# Shaping a minibinder against a glyoxalase-family protein

The target is a bacterial glyoxalase/fosfomycin resistance/dioxygenase domain-containing protein.

Target sequence: MKNLNTVEIKSFVPAKDFECSKRFYQLIGFEMASEFEGIAYFKSGTCSFVLQDFYEPAHSNNFMMHLLVEDAQSWYEHVQKLNLTEEFGSKVTELVEQPWGMIEFCVIDPSGVLWRIAQNK

Starting minibinder: SREANQRFYDKVLRALAEIDEEEGDNFANKLRYLRDTIEYQREKGEELTLEEAVEEFRELFGLNSEELAEDFERRLQ

Folding the sequences together gives this model.
Amino acid sequence: MKNLNTVEIKSFVPAKDFECSKRFYQLIGFEMASEFEGIAYFKSGTCSFVLQDFYEPAHSNNFMMHLLVEDAQSWYEHVQKLNLTEEFGSKVTELVEQPWGMIEFCVIDPSGVLWRIAQNK
Amino acid sequence: SREANQRFYDKVLRALAEIDEEEGDNFANKLRYLRDTIEYQREKGEELTLEEAVEEFRELFGLNSEELAEDFERRLQ
């Protein structure tokens, strides 16, 4: 019998300024579990991604991450308190209901990556 | 008026489509997300002001796209 069980799947999130992005994601609440030669492994519970020291403007501007959370309002308040605009140039959209059955807001990372942080309604 | 609000929505959606075409693939995913959000606001009967439309754009594109936000605002005026 073949073993086709999976363990995890990860995106490679670009970074225009790798050190800046590392600080950004740690402030947001991800744990940097390891780092090696321009690659940083980030996790929060069962969710993870890889931050890579690689940047192309159109690639980053179109890079989209969807983080499904238990409580979008709590995440919204958390991110709002961080005041990310001055240090990272990041913007936070309003927490709104969307037609696809989600309550969500967006945060743009320092590299232009779009994070949709959402809860099922 | 309701008719004026609908004409403004048409103007916003047209401006987004024009920017999408001119920018090629640089912002396609963000422009699509914003278009879908705006269309849902229209469907729910919400009023949308110039200031709100520009701010929604800025929130989704970040500070490093301010020149594009100014261009978007000009298209709405």
């Amino acid at each position: 019998m073949k073993n086709l069980n999976t363990v995890e799947i990860k995106s490679f999130v670009p970074a225009k300024d790798f050190e800046c992005s590392k600080r950004f994601y740690q402030l947001i609440g991800f744990e940097m579990a390891s780092e090696f030669e321009g690659i940083a492994y980030f996790k929060s519970g069962t969710c993870s991604f890889v931050l890579q020291d690689f940047y192309e403007p159109a690639h980053s501007n179109n890079f989209m991450m969807h983080l499904l959370v238990e409580d979008a309002q709590s995440w919204y308040e958390h991110v709002q308190k961080l005041n990310l605009t001055e240090e990272f140039g990041s913007k936070v959209t309003e927490l709104v209901e969307q037609p696809w059955g989600m309550i969500e807001f967006c945060v743009i990372d320092p590299s232009g990556v779009l994070w949709r942080i959402a809860q099922n309604k | 008026s309701r008719e004026a609000n609908q004409r403004f929505y048409d103007k916003v959606l047209r401006a987004l489509a024009e920017i999408d075409e001119e920018e090629g693939d640089n912002f396609a995913n963000k422009l699509r997300y914003l278009r879908d959000t705006i269309e849902y606001q229209r469907e729910k009967g919400e009023e949308l002001t110039l200031e709100e439309a520009v701010e929604e754009f800025r929130e989704l594109f970040g500070l490093n796209s301010e020149e594009l936000a100014e261009d978007f605002e000009r298209r709405l005026q």

All structures and shifts in binding here are computed predictions, untested by experiment.

## The binder beside target N61 and the K91 loop

Trial 1 makes the binder swaps F27Y/E59D, and computed binding goes up. On helix 2, binder Y27 rests against target N61 as phenylalanine did. On helix 3, the shorter D59 keeps its packing on target V92 and T93 and adds a salt bridge to target K91. That charge pair may explain the gain, though neither swap is tested alone. This design becomes the parent, the best so far and the basis for further swaps.

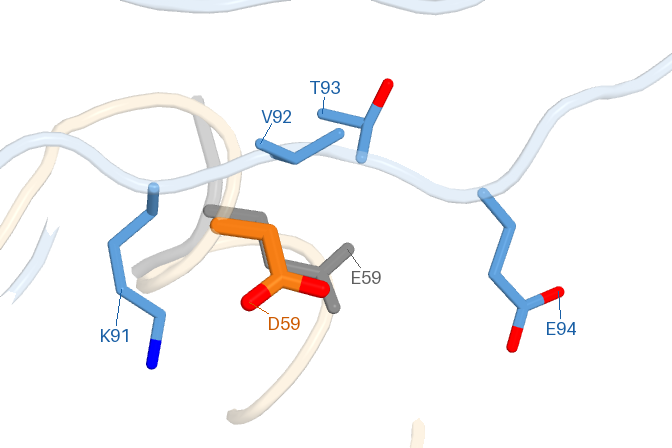
E59D, with the old side chain gray, the new one orange, and target K91, V92, T93 and E94 blue. These views use one predicted model apiece and draw its polar contacts as dashes; the text follows the consensus of the predictions, so the two can differ.

In trial 2, E52D/G62S/L63V ranks higher and becomes the parent. Binder L63 lay against target T85, G89 and K91, whereas the smaller V63 meets target S90, I108, P110 and G112. Binder N64 and the backbone of binder N26 gain hydrogen bonds to target N61, while the salt bridge disappears. Since binder D52 has no lasting contact and S62 only grazes target K91, a better nonpolar fit for valine is the plausible, unproven cause.

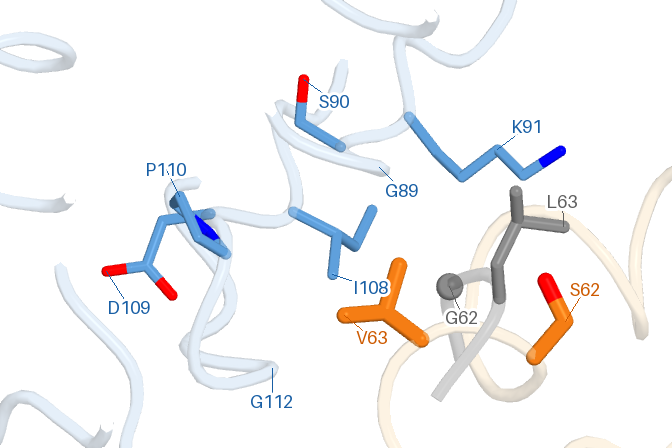
L63V/G62S near target S90, I108, P110 and G112, with the old binder laid onto the new pose.

Y27L/A28S, in trial 3, is predicted to be strongly deleterious. Binder L27 still touches target N61, and S28 keeps the backbone hydrogen bond to target N62. However, the binder's N26 backbone releases target N61, and its V63 and N64 stop packing against target G112. The swaps may disturb how the binder sits.

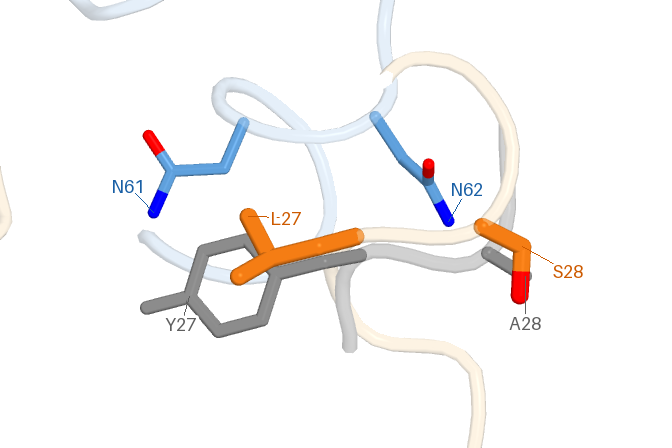
Y27L/A28S beside target N61 and N62.

Trial 4 introduces Y27F/E47K/V63L, and predicted affinity is far lower. Binder F27 stays against target N61, and K47, in a loop, makes no stable contact. Leucine at 63 keeps target I108 and P110 but trades S90 and G112 for G89, and binder N64 loses its hydrogen bond to the target G112 backbone. The longer side chain may hold its neighbor away from that loop.

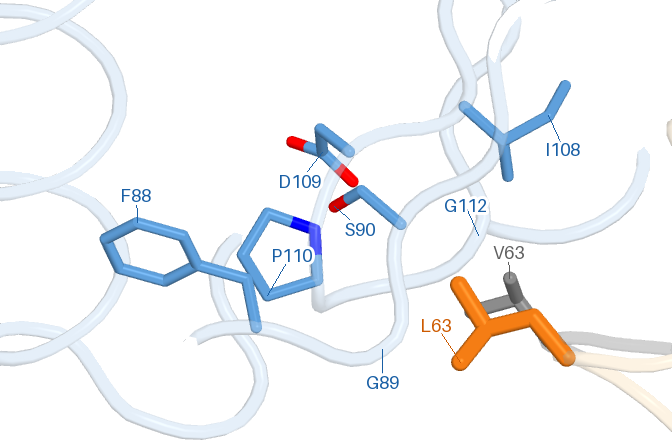
V63L among target G89, S90, I108, P110 and G112.

With D59V/V63L in trial 5, computed binding drops sharply. Binder V59 extends its packing from target T93 to K91 and V92, but carries no charge to complement the lysine. Binder L63 touches only target G89 and I108, and binder N64 again loses its bond to target G112.

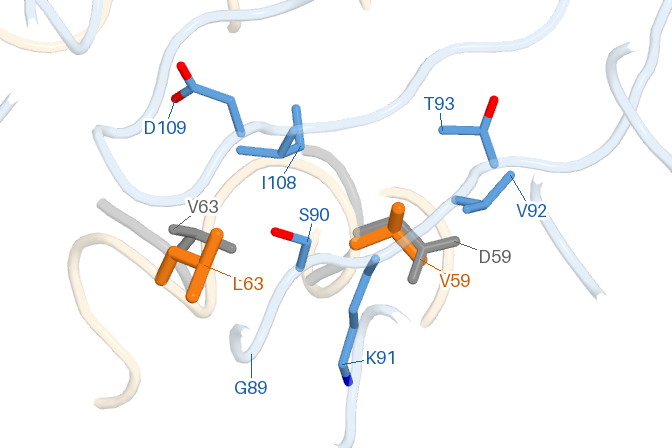
D59V/V63L near target G89, K91, V92, T93 and I108.

## The surface around target Q98 and T93

Trial 6, Y33D/T37L, ranks far lower. In the parent, binder Y33 hydrogen-bonds to target Q98 and E104 and lies against target W100, E104, C106 and R116, while binder T37 also bonds to target Q98. The variant cannot be placed reliably, so its contacts are unknown. Plausibly, aspartate forfeits the ring's packing and repels target E104, while leucine lacks threonine's hydrogen-bonding hydroxyl.

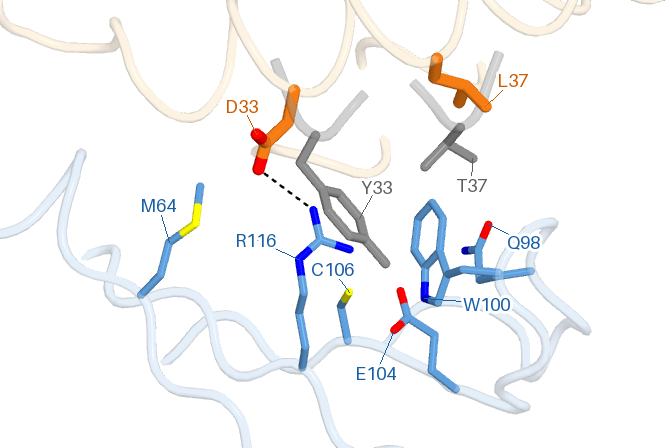
Y33D/T37L with target Q98, W100, E104, C106 and R116.

D25I/D59V makes the trial 7 design much less likely to bind, by the model. Binder I25 preserves the backbone bond to target N62, and V59 touches target K91 as well as T93. Yet binder V63 and N64 loosen their hold on target G112, and binder Y33 stops packing against target E104. Both swaps replace an acid with a nonpolar group, and either could be responsible.

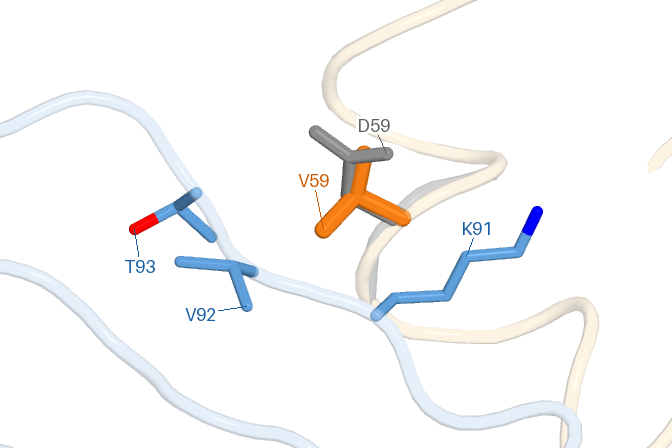
D59V beside target K91, V92 and T93.

For D25P/Y40R/L60H in trial 8, predicted affinity falls steeply, and no dependable complex emerges. Binder Y40 had hydrogen-bonded to target E97 and lain along E97, Q98 and P99, a fit that flexible arginine may not reproduce. Proline could also strain the binder backbone near target N62, and histidine adds polarity where binder L60 skimmed target I108 and L114.

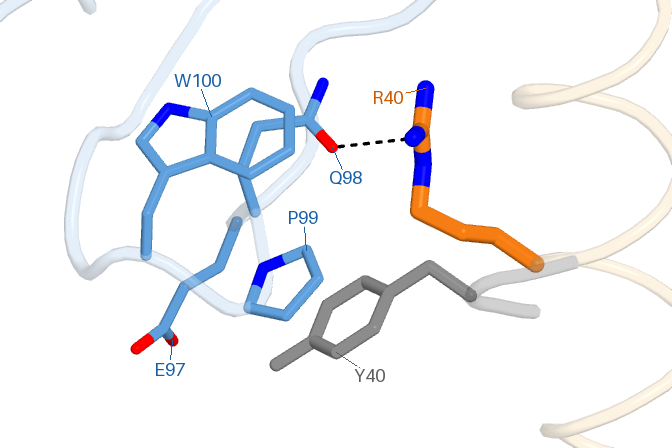
Y40R with target E97, Q98, P99 and W100.

Trial 9 restores two starting residues with D59E/V63L, and computed binding goes far down. Binder E59 keeps both the negative charge and the packing on target T93. Binder L63 gives up target S90, P110 and G112, touching only G89 and I108, and binder N64 once more parts from target G112. The same pattern in trials 4 and 5 points to leucine as the likely cause.

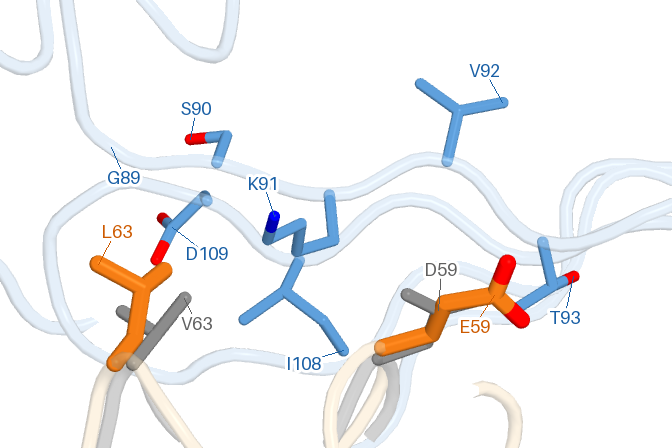
D59E/V63L near target G89, S90, T93 and I108.

## Target N61 and the margins of the interface

Trial 10 applies Y27F/E47K, which is predicted to be beneficial and gives the new parent. Binder F27 retains the packing on target N61, and K47 stays out of contact. Binder N26 now bonds to target N61 through its side chain instead of its backbone, and binder N29 shifts its packing from target N62 to M64. Which swap helps is unresolved. This design differs from trial 4 only in keeping V63, however, which ties that earlier drop to leucine.

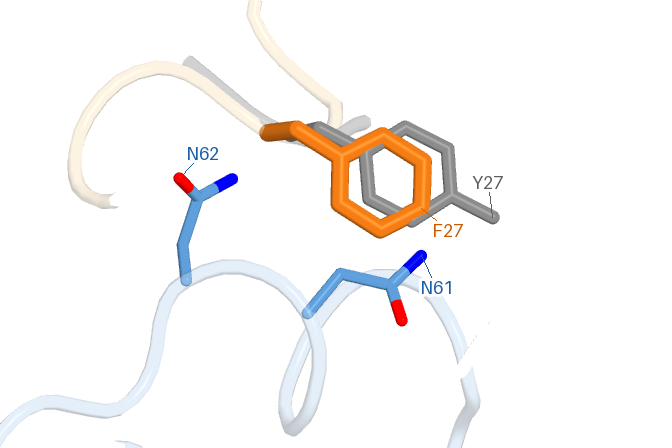
Y27F beside target N61 and N62.

L31F/E70D, in trial 11, is predicted to be neutral, so the parent stays. Neither binder position, on helix 2 and helix 4 respectively, has a lasting target contact before or after.

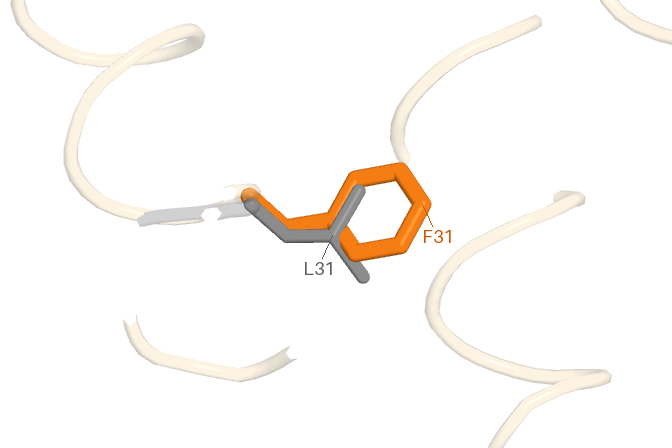
L31F, with no target residue close enough to draw.

Trial 12 combines L31F/E56M, and computed binding goes down. Neither position engages the target steadily, but binder N26 and N64 lose their respective hydrogen bonds to target N61 and G112, and binder E55 approaches the like-charged target E94. The effect appears to be indirect.

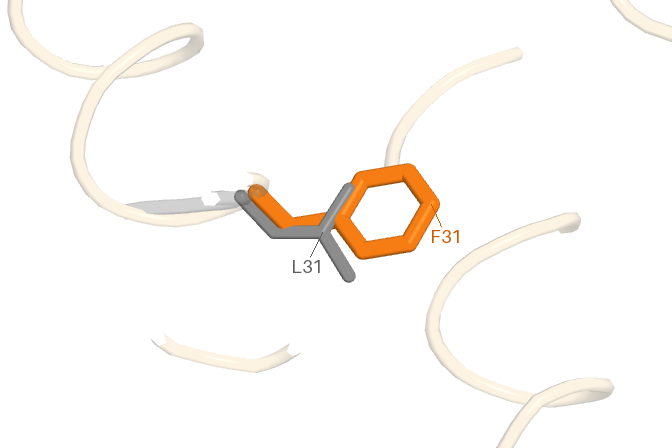
L31F, without any target residue in drawing range.

In trial 13, A28R/Y40F/L60K ranks far below the parent and yields no trustworthy pose. Binder F40 keeps an aromatic ring, making it the mildest change chemically. Arginine may crowd the place where the binder's A28 backbone bonded to target N62, and lysine at 60 may suit the nonpolar target I108 and L114 poorly.

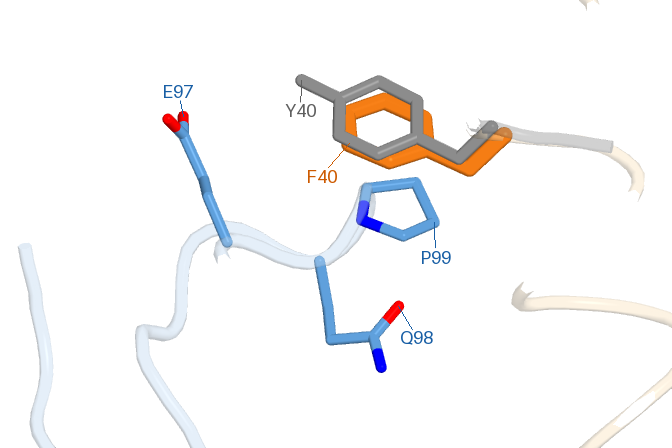
Y40F alongside target E97, Q98 and P99.

Predicted affinity is about the same with I38L/E56M in trial 14, and the swaps are not kept. Both binder positions remain without steady contacts. E56M is tolerated here, as L31F was in trial 11, so the loss in trial 12 may reflect their combination.

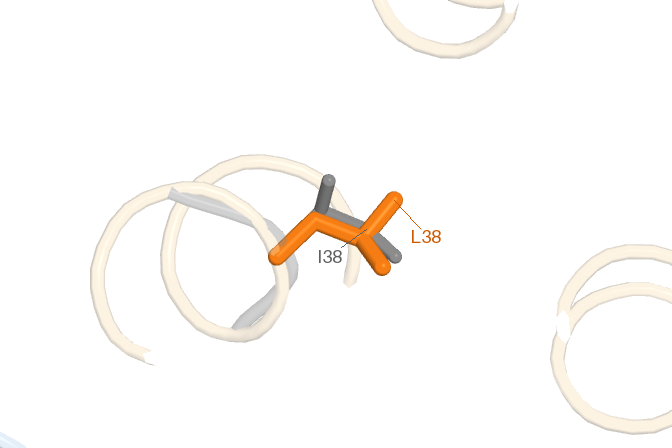
I38L, with no target residue near enough to show.

## Helix 3 and the target patch from I108 to L114

Trial 15 brings D36F/V63I, and computed binding is much weaker. Binder F36 leans on target W100 as aspartate did. Binder I63 keeps target I108 and P110 but loses S90 and G112. As with leucine, a side chain larger than valine seems to fit poorly, although D36F may contribute.

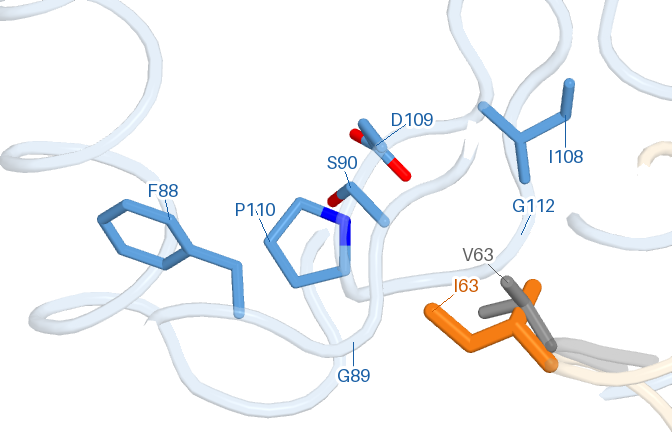
V63I among target S90, I108, P110 and G112.

The model finds A28L/L60D, trial 16, far less likely to bind, and gives it no reliable placement. The chemistry echoes trial 13: bulk replaces the binder's small A28 beside target N62, and a charge replaces its L60 near target I108 and L114. Even a lightly touching leucine may matter, perhaps by supporting the binder's own fold.

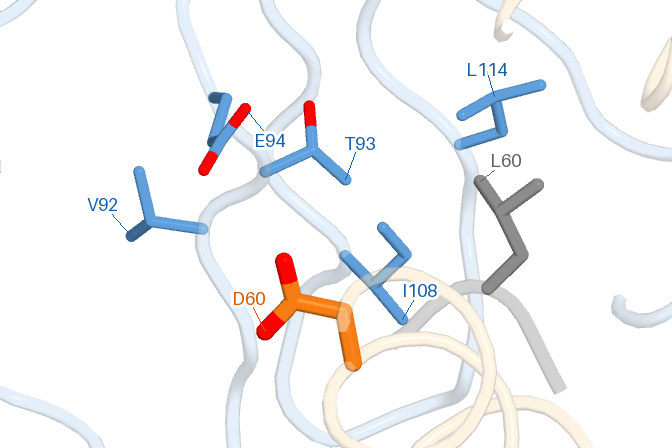
L60D near target T93, E94, I108 and L114, with the variant laid onto the parent's pose.

In trial 17, N29G/V63A/N64G is predicted to be highly deleterious. Binder G29 keeps its backbone bond to target N62, but has no side chain to bond there or reach target M64. Binder A63 contacts target G89 instead of valine's patch, and G64 gives up the bonds to target N61 and G112. Glycines may also destabilize the helices.

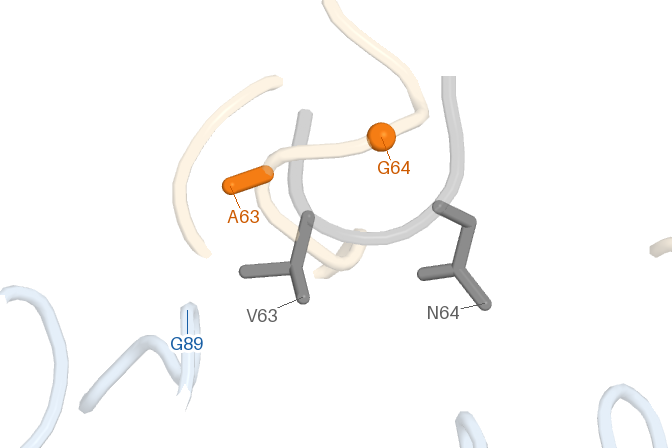
V63A/N64G near target G89, with the old binder laid onto the new pose.

D59S/N64R sends predicted affinity far down in trial 18, with no credible pose to inspect. In the parent, binder D59 touches target T93, and binder N64 links target N61 to the G112 backbone. Arginine is probably too long to replace that compact amide, though serine's share is unknown.

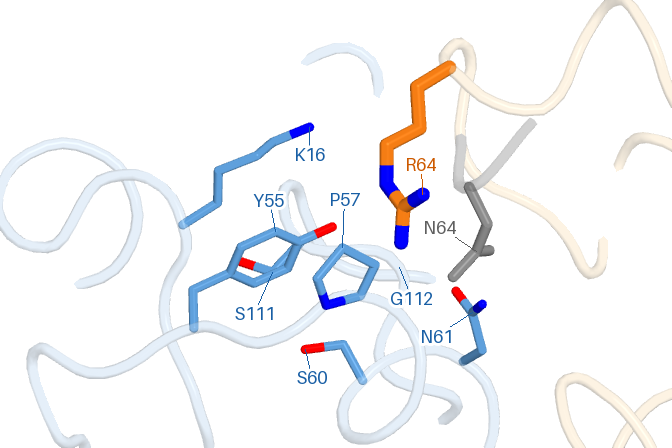
N64R near target S60, N61, S111 and G112, with the variant laid onto the parent's pose.

## Binder positions outside the contact surface

Trial 19, R42K/D52E, ranks about level with the parent and is not carried forward. Both swaps preserve charge at binder positions that make no persistent target contact.

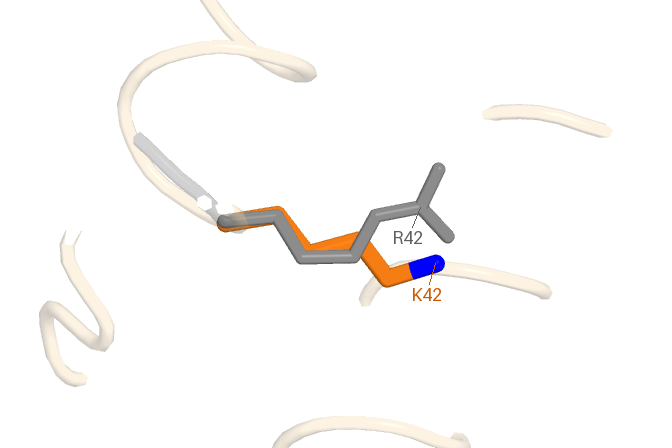
R42K, with no target residue close enough to appear.

## What this target wants from a binder

The best design is that of trial 10. It carries E47K/E52D/E59D/G62S/L63V and ranks far higher than the start.

Final minibinder: SREANQRFYDKVLRALAEIDEEEGDNFANKLRYLRDTIEYQREKGEKLTLEDAVEEFRDLFSVNSEELAEDFERRLQ

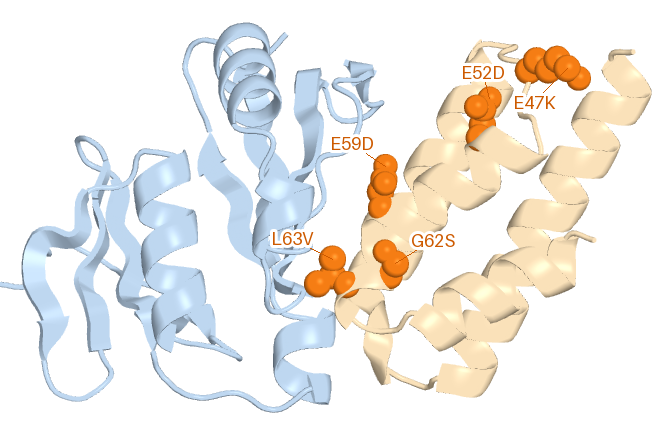
The final complex, with the target pale blue, the binder pale orange and side chains that differ from the start as orange spheres.

Along binder helix 2, the predictions favor backbone hydrogen bonds from positions 25, 26, 28 and 29 to target N62, with a small alanine at 28 and an aromatic ring at 27 against target N61. They also favor keeping binder Y33 against target W100 and E104, binder T37 bonded to target Q98, and binder Y40 along target E97 to P99.

On helix 3, the clearest predicted preference is valine at 63, against target I108, P110 and G112. The favored designs also have asparagine at 64 to link target N61 and G112, aspartate at 59, and a nonpolar leucine at 60.

The predictions argue against leucine at binder position 63. More tentatively, because the swaps come in groups, they disfavor isoleucine or alanine there, bulk at 28, polar or charged groups at 60, and removal of the hydrogen-bonding side chains at 29, 33, 37 and 64.